Designing a minibinder for SsuB

The target is the aliphatic sulfonates import ATP-binding protein SsuB from Oscillospiraceae.

Target sequence: MRLDNICKSYGEKAVLKDFSAVFANGGFSWIMGESGCGKTTLLRIIAGLEDFSGSISQVPSGGISMVFQEDRLFGALSALENCALVSDKSGCEIRKMLISTGLSEDDITRPAEVLSGGMKRRTAIVRAMCRSCGILLMDEPFRGIDSENRIKTAEMISHISGKTVIAVTHDVTDTELIGGSVLHMKKEIFE

Starting binder sequence: MKYNLNGVEVDEEELKTLRELYYAALEALYAEGEDSEEVEEEFKKAEKALQEVLKEIKEEKEKQ

Backbone model:
């Protein structure tokens, strides 16, 4: 996937100015930068959720799945049901994925609203991975996950194949959990 | 194939409809961004709308 001269502004505030990048198709790419540098805006543009100037080319087929900034689970549904709602995978596969992130058999059948923040986050990651896609976008995927379950979740994610993955983070330790290219973004400063 | 969502049995076509509503809501909220009372209220409305569609599916099947 190739981005050429991407520009985006909100009123007079430019968020992206002539931004260009290449994300290897079938690869894992990190975008690292400080809060407010335009990482989330860039993901929204790639997802087709924001207007922009410039061009995006060499886009993988098969659609887009996302780990959003907020978990946005339906609280009355279980972790298993939240994933099944969007899934092309069997219930057996979904269950194995959820358990691989450190959730228990009891956790995955309870209403999502009673889960801890870290359990909800891991559920949202599995939900995104259950949807068939050519591109997986992740907005700070490991936020709110403890160190032990972060390792388990990263290992589950690392088994992805045949997808183009683009993840944003402000935490360098995230980039050490899953190998891939790292693009550093700087905050735009206008005078 | 049939699926069970919050005690409601749904077929593949019904699941596809629910999926589109659910994911469209998630994408719309992400496009608007941030953690705000307005975004939280919109998400609650989306959850309620999904529950109403599940209820309609259940009621329609009970007529048969």

All structures and binding effects described here are computed predictions, not measurements.

1. How does Leu26Phe/Ala31Asp/Glu34Leu affect the starting binder, our first parent sequence? Prediction: the design is expected to bind worse and is dropped. In the parent, binder Leu26 rests against target Phe68 and Arg72, while Ala31 and Glu34 only graze the target. The edited binder cannot be placed reliably, so its contacts cannot show which edit is responsible.

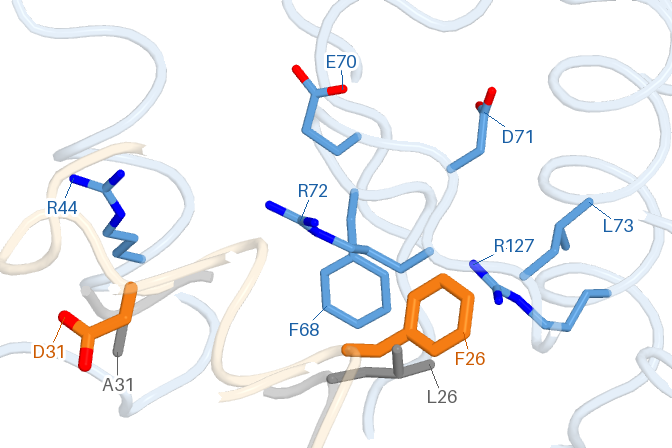
Leu26Phe and Ala31Asp overlaid on the parent's pose, with old side chains gray, new ones orange and target residues, including Arg44, Phe68 and Arg72, blue. Only one of the repeated predictions is pictured each time, with dashes for its possible hydrogen bonds; some don't hold up in repeat predictions, and the text doesn't count them.

2. What follows from Tyr30Lys in helix 1? Prediction: this edit is expected to hurt greatly and is discarded. Binder Tyr30 lies against target Thr40, Arg44, Met66 and Phe68 and hydrogen-bonds to Asp139. With lysine, no dependable binding arrangement emerges. It may be a poor substitute for the ring, though the lack of a pose leaves the reason open.

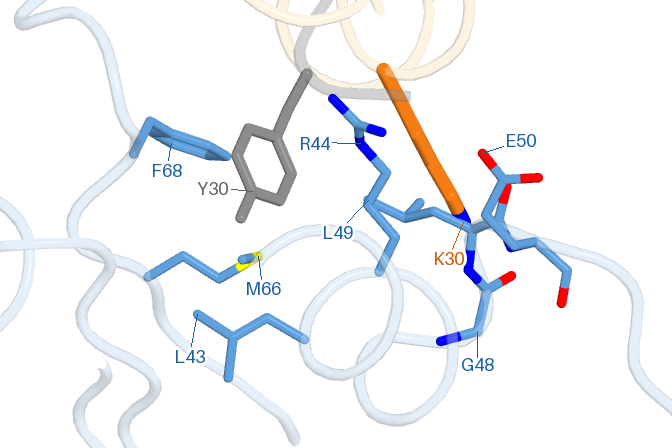
Tyr30Lys overlaid on the parent's pose near target Arg44, Met66 and Phe68.

3. How does Asn6Ala/Glu27Asp/Tyr30Trp compare? Prediction: predicted affinity falls, and the parent sequence stays. Binder Ala6 keeps the backbone hydrogen bond to target Glu81. The shorter Asp27 loses target Phe68 and only brushes Leu49, while Trp30 reaches Leu43 and Leu49 but gives up the bond to Asp139. Either loss could contribute.

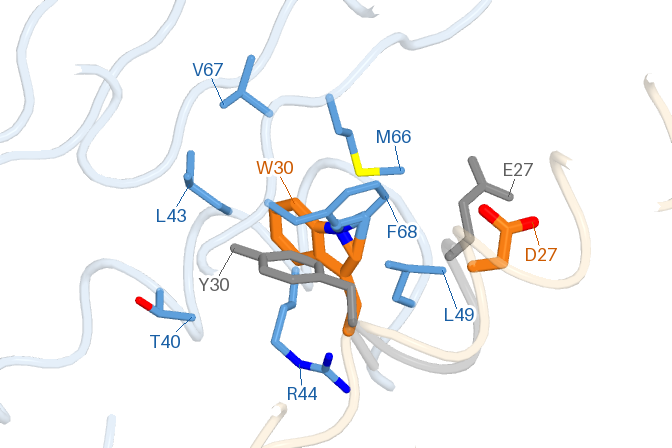
Tyr30Trp and Glu27Asp beside target Arg44, Leu49, Met66 and Phe68.

4. What does Val39Ala do in helix 2? Prediction: it is predicted to strengthen binding, and this design becomes the parent sequence. Both side chains merely skim target Arg72. Elsewhere, binder Gln51 and Leu54 gain contact with target Phe74 as Phe43 loses it, suggesting that the smaller residue lets the helix settle differently.

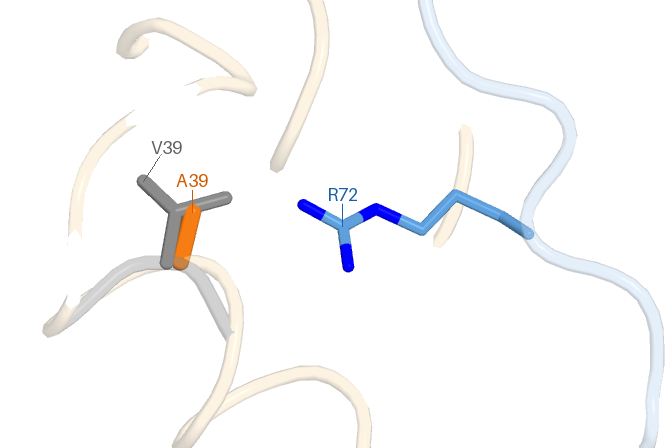
Val39Ala beside target Arg72.

5. What about Arg19Thr in helix 1? Prediction: the design is predicted to bind worse and is set aside. Binder Arg19 forms a salt bridge with target Asp88 and hydrogen-bonds to the backbone of Leu85 and Ser87. Threonine keeps the Leu85 bond but loses the others, probably because they need a long, positively charged side chain.

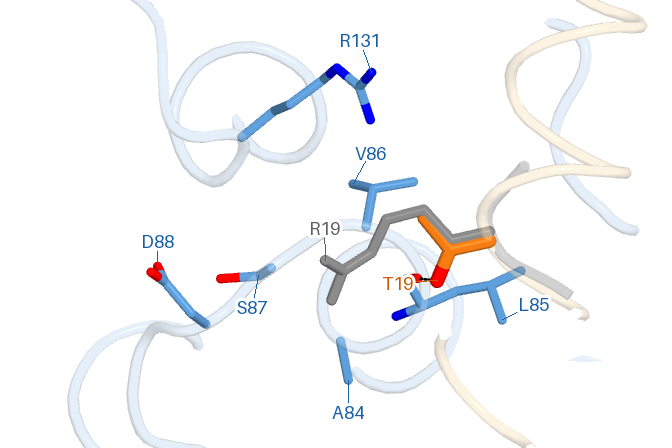
Arg19Thr near target Leu85, Ser87 and Asp88.

6. How does Leu15Phe/Tyr30Arg/Leu50Phe fare? Prediction: predicted affinity rises, and all three edits enter the parent sequence. Binder Phe15 retains contact with target Leu85. Arg30 keeps the backbone hydrogen bond to target Arg44 and touches Leu49, but loses most of tyrosine's other contacts. Binder Phe50 extends from target Phe74 to Leu77 and Leu85. Fuller coverage of this hydrophobic patch is a plausible benefit, though no edit is isolated.

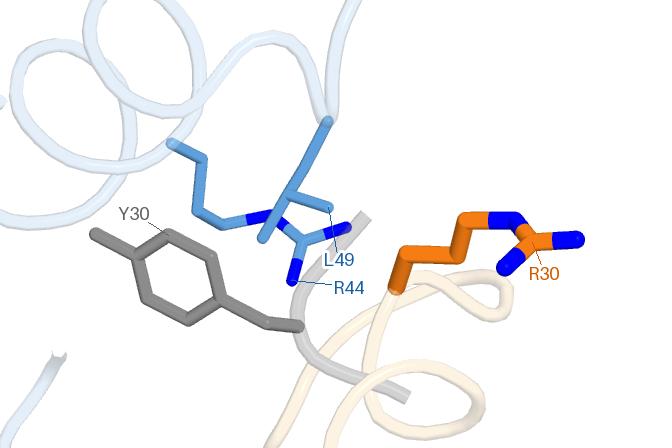
Tyr30Arg near target Arg44 and Leu49, with the old binder overlaid on the new pose.

7. What is the effect of Glu40Gln in helix 2? Prediction: predicted affinity holds about level, so the parent sequence is retained. Binder Glu40 forms a salt bridge with target Arg72, whereas neutral glutamine makes no lasting contact. The bridge appears to add little, as is common for charge pairs exposed to water.

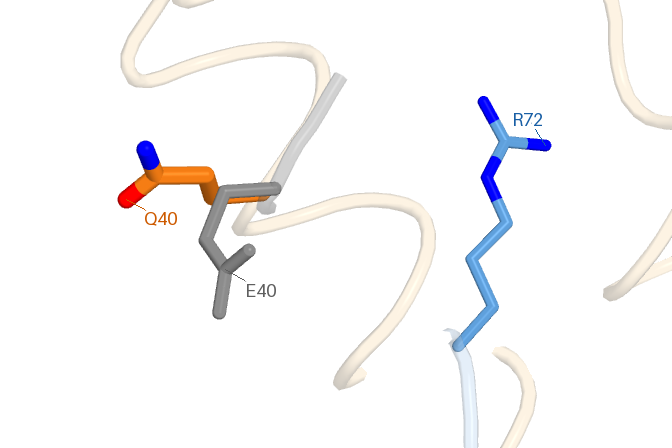
Glu40Gln beside target Arg72.

8. What happens with Phe50Tyr? Prediction: it is predicted to weaken binding sharply and is not kept. Binder Tyr50 meets the same target residues, Phe74, Leu77 and Leu85, so the contacts alone do not explain the drop. One possibility is that its hydroxyl loses water without finding a partner in this nonpolar patch.

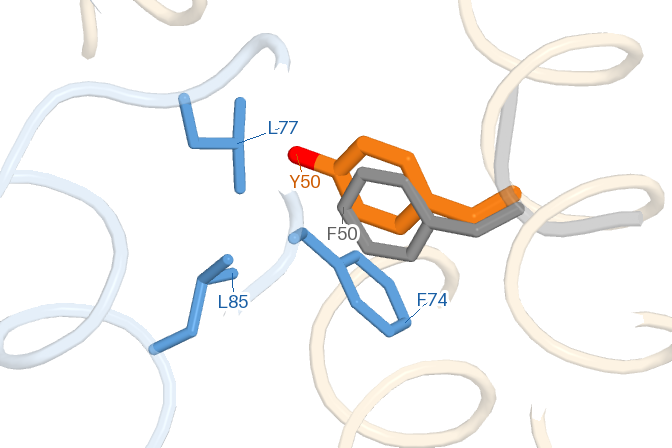
Phe50Tyr among target Phe74, Leu77 and Leu85.

9. And Phe50Val? Prediction: the design is expected to bind far worse, so phenylalanine stays. Valine still touches target Phe74 and Leu77 but misses Leu85, and binder Arg30 loses its backbone bond to target Arg44. Together with the tyrosine result, this suggests that position 50 needs both bulk and a nonpolar tip.

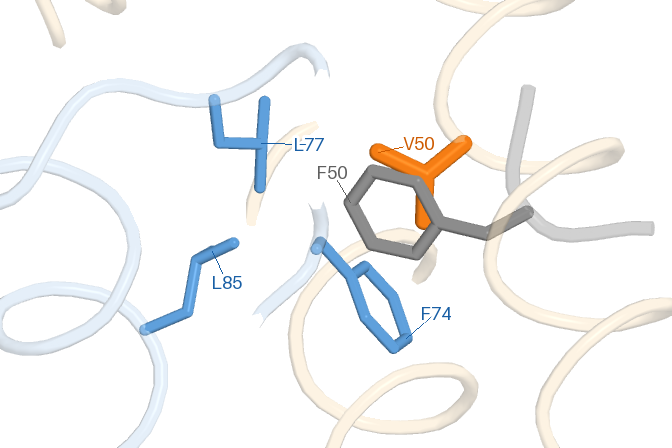
Phe50Val among target Phe74, Leu77 and Leu85.

10. How does Tyr23His/Leu26Val/Phe43Ile perform? Prediction: predicted affinity falls steeply, and the edits are dropped. In the parent, binder Tyr23 hydrogen-bonds to target Arg131, Leu26 meets Phe68 and Arg127, and Phe43 covers Arg72, Leu73 and Phe74. All three side chains shrink, which may remove too much packing, but the new pose is too uncertain to tell.

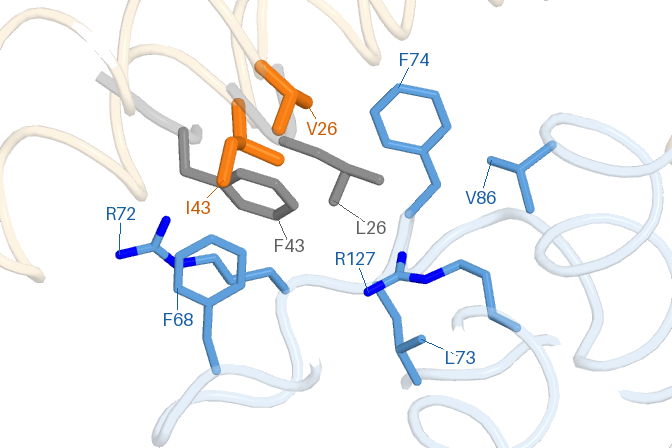
Phe43Ile and Leu26Val near target Phe68, Arg72, Phe74 and Arg127.

11. What comes of Ala25Glu/Leu29Phe/Glu47Arg? Prediction: the combination is expected to hurt severely and is not adopted. Binder Ala25 and Glu47 both touch target Phe74, Glu47 also hydrogen-bonds to the Gly75 backbone, and Leu29 leans on Arg72. The edited design has no trustworthy pose. Crowding or altered charge along this target loop could be the cause.

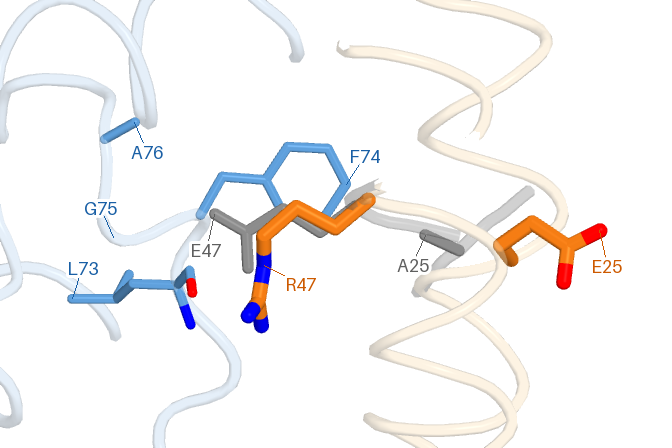
Glu47Arg and Ala25Glu overlaid on the parent's pose near target Phe74 and Gly75.

12. What does Leu29Ala/Ala46His bring? Prediction: the pair is expected to help, and it joins the parent sequence. Binder Ala29 still touches target Arg72, while His46 has no persistent target contact. Binder Arg30 gains target Met66, and binder Glu34 gains Phe68. The smaller residue at 29 may let these neighbors approach, but the two edits cannot be separated.

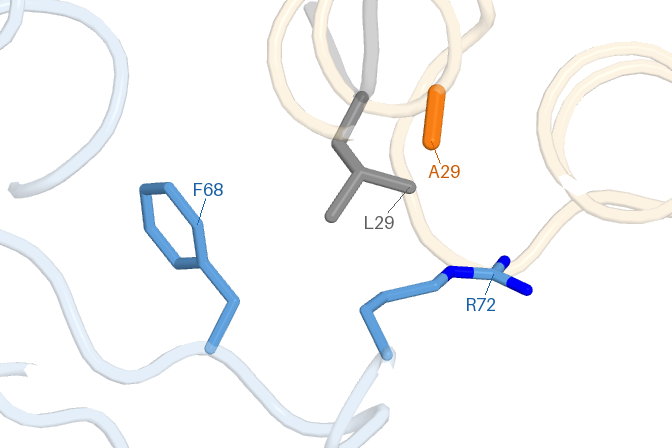
Leu29Ala near target Phe68 and Arg72.

13. How does Tyr23Trp in helix 1 compare? Prediction: the design is predicted to bind about as well, and tyrosine remains. Both binder rings lie against target Val86 and Arg131. Tryptophan loses the hydrogen bond to the Val86 backbone, which therefore seems dispensable.

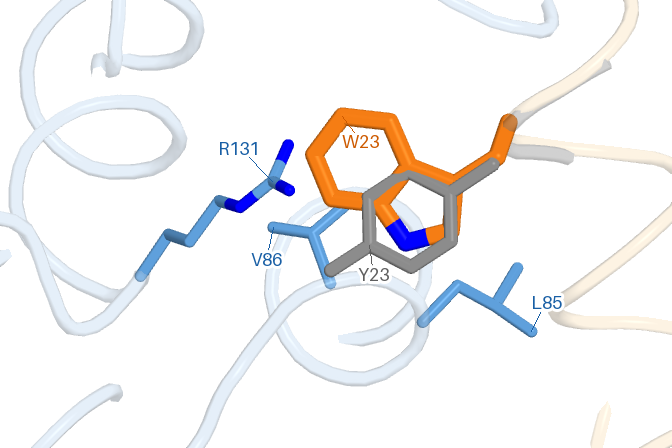
Tyr23Trp beside target Val86 and Arg131.

14. What about Asn6Lys/Tyr23Ile/Lys55Gln? Prediction: little change in binding is expected, and the parent sequence stands. Binder Lys6 preserves the backbone bond to target Glu81 and adds contact with Ala76. Ile23 only brushes target Val86 and Arg131, and position 55 makes no lasting contact either way. Position 23 looks tolerant, although a gain at 6 could mask a loss.

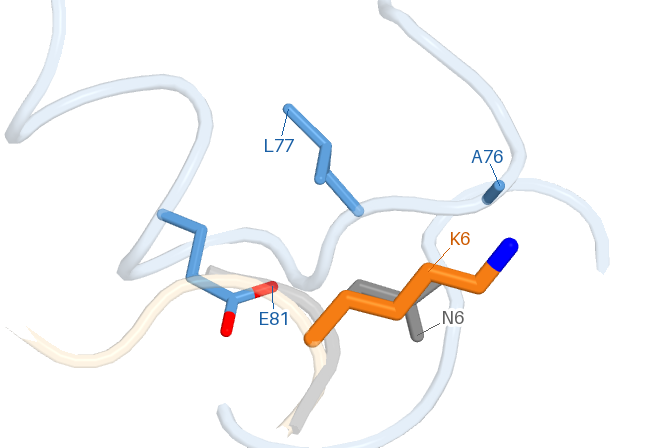
Asn6Lys near target Ala76, Leu77 and Glu81.

15. What does Phe43Asp do in helix 2? Prediction: it is predicted to weaken binding and is discarded. Binder Asp43 forms a salt bridge with target Arg72 but gives up the ring's packing against Arg72, Leu73 and Phe74. Binder Arg30 and Glu34 also lose contacts. Nonpolar coverage seems worth more here than a charge pair.

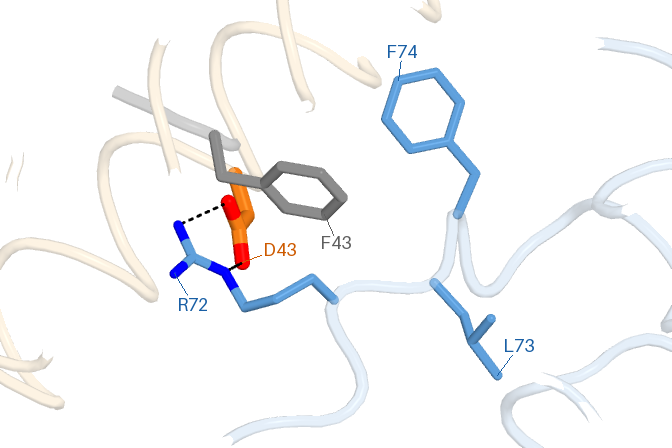
Phe43Asp beside target Arg72, Leu73 and Phe74.

16. How does Asn4Ser/Leu18Ala/Tyr22Trp fare? Prediction: the design is predicted to bind much worse, leaving the parent sequence in place. Binder positions 4 and 18 make only glancing contact, before and after. Binder Trp22 keeps target Phe74, Val86 and Arg127 as neighbors and bonds to the Arg72 backbone, but loses tyrosine's hydrogen bonds to Asn82 and Arg127. Binder Arg19 and Tyr23 lose bonds too. Position 22 is the likely cause, though it is not changed alone.

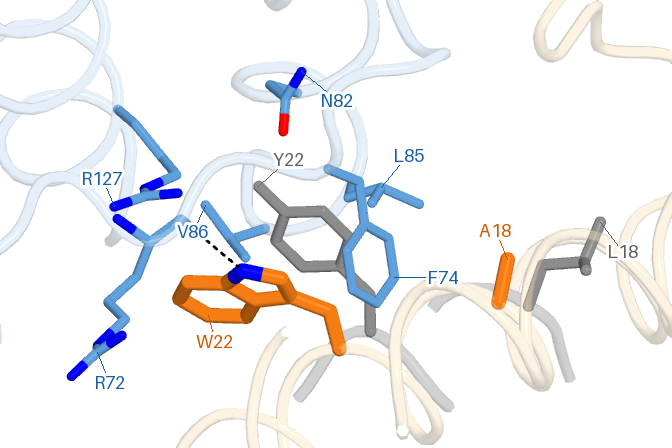
Tyr22Trp and Leu18Ala near target Phe74, Asn82, Leu85 and Arg127.

17. What follows from Asn4Asp/Tyr22Phe? Prediction: predicted affinity falls sharply, and neither edit is kept. Binder Phe22 preserves most of the packing but, lacking a hydroxyl, cannot hydrogen-bond to target Asn82 and Arg127. Binder Asp4 also brings negative charge close to target Glu81. The same bonds vanish with tryptophan at 22, which points to the hydroxyl, although repulsion may contribute.

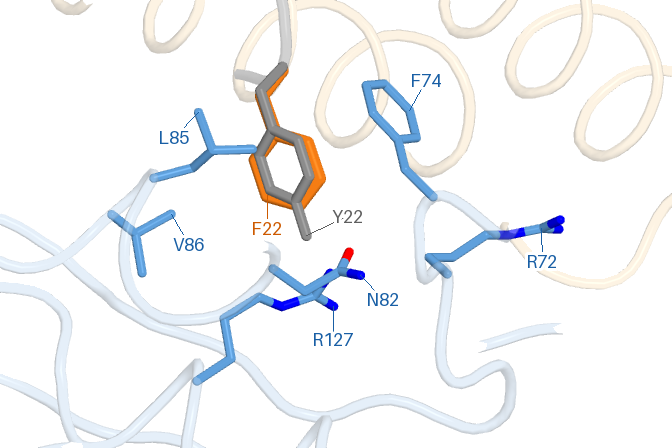
Tyr22Phe near target Phe74, Asn82 and Arg127.

The best design overall is design 12, which carries Leu15Phe/Leu29Ala/Tyr30Arg/Val39Ala/Ala46His/Leu50Phe. It is predicted to bind far better than the starting binder, with a confidently modelled interface.

Final binder sequence: MKYNLNGVEVDEEEFKTLRELYYAALEAARAEGEDSEEAEEEFKKHEKAFQEVLKEIKEEKEKQ

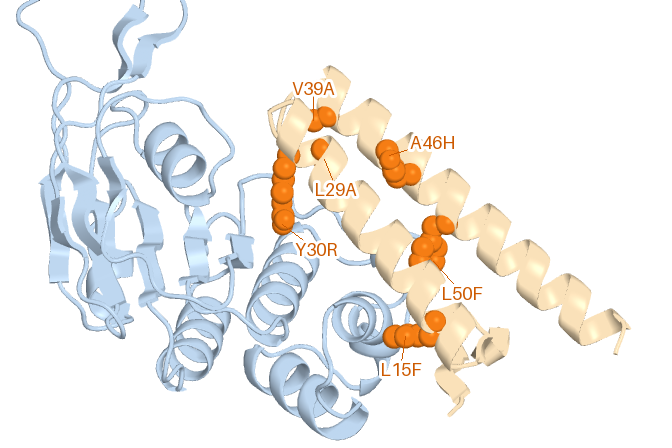
The final complex, with the target pale blue, the binder pale orange and side chains that differ from the start as orange spheres.

The predictions favor nonpolar coverage of the target's Leu73, Phe74, Leu77 and Leu85, with phenylalanine at binder positions 43 and 50. They favor Arg19, which reaches target Asp88 and the nearby backbone, and Tyr22, which combines packing with hydrogen bonds to target Asn82 and Arg127, though it is changed only alongside other edits. Near target Arg72, alanine is favored at binder position 39 and, less certainly, at 29. Binder position 23 and the charge at 40 appear more flexible.

The predictions argue against tyrosine or valine at binder position 50, aspartate at 43, threonine at 19 and, with less certainty, loss of the hydroxyl at 22. At position 30, arginine is accommodated in combination with other edits while lysine alone fares poorly, so similar charge is no guarantee of a similar result.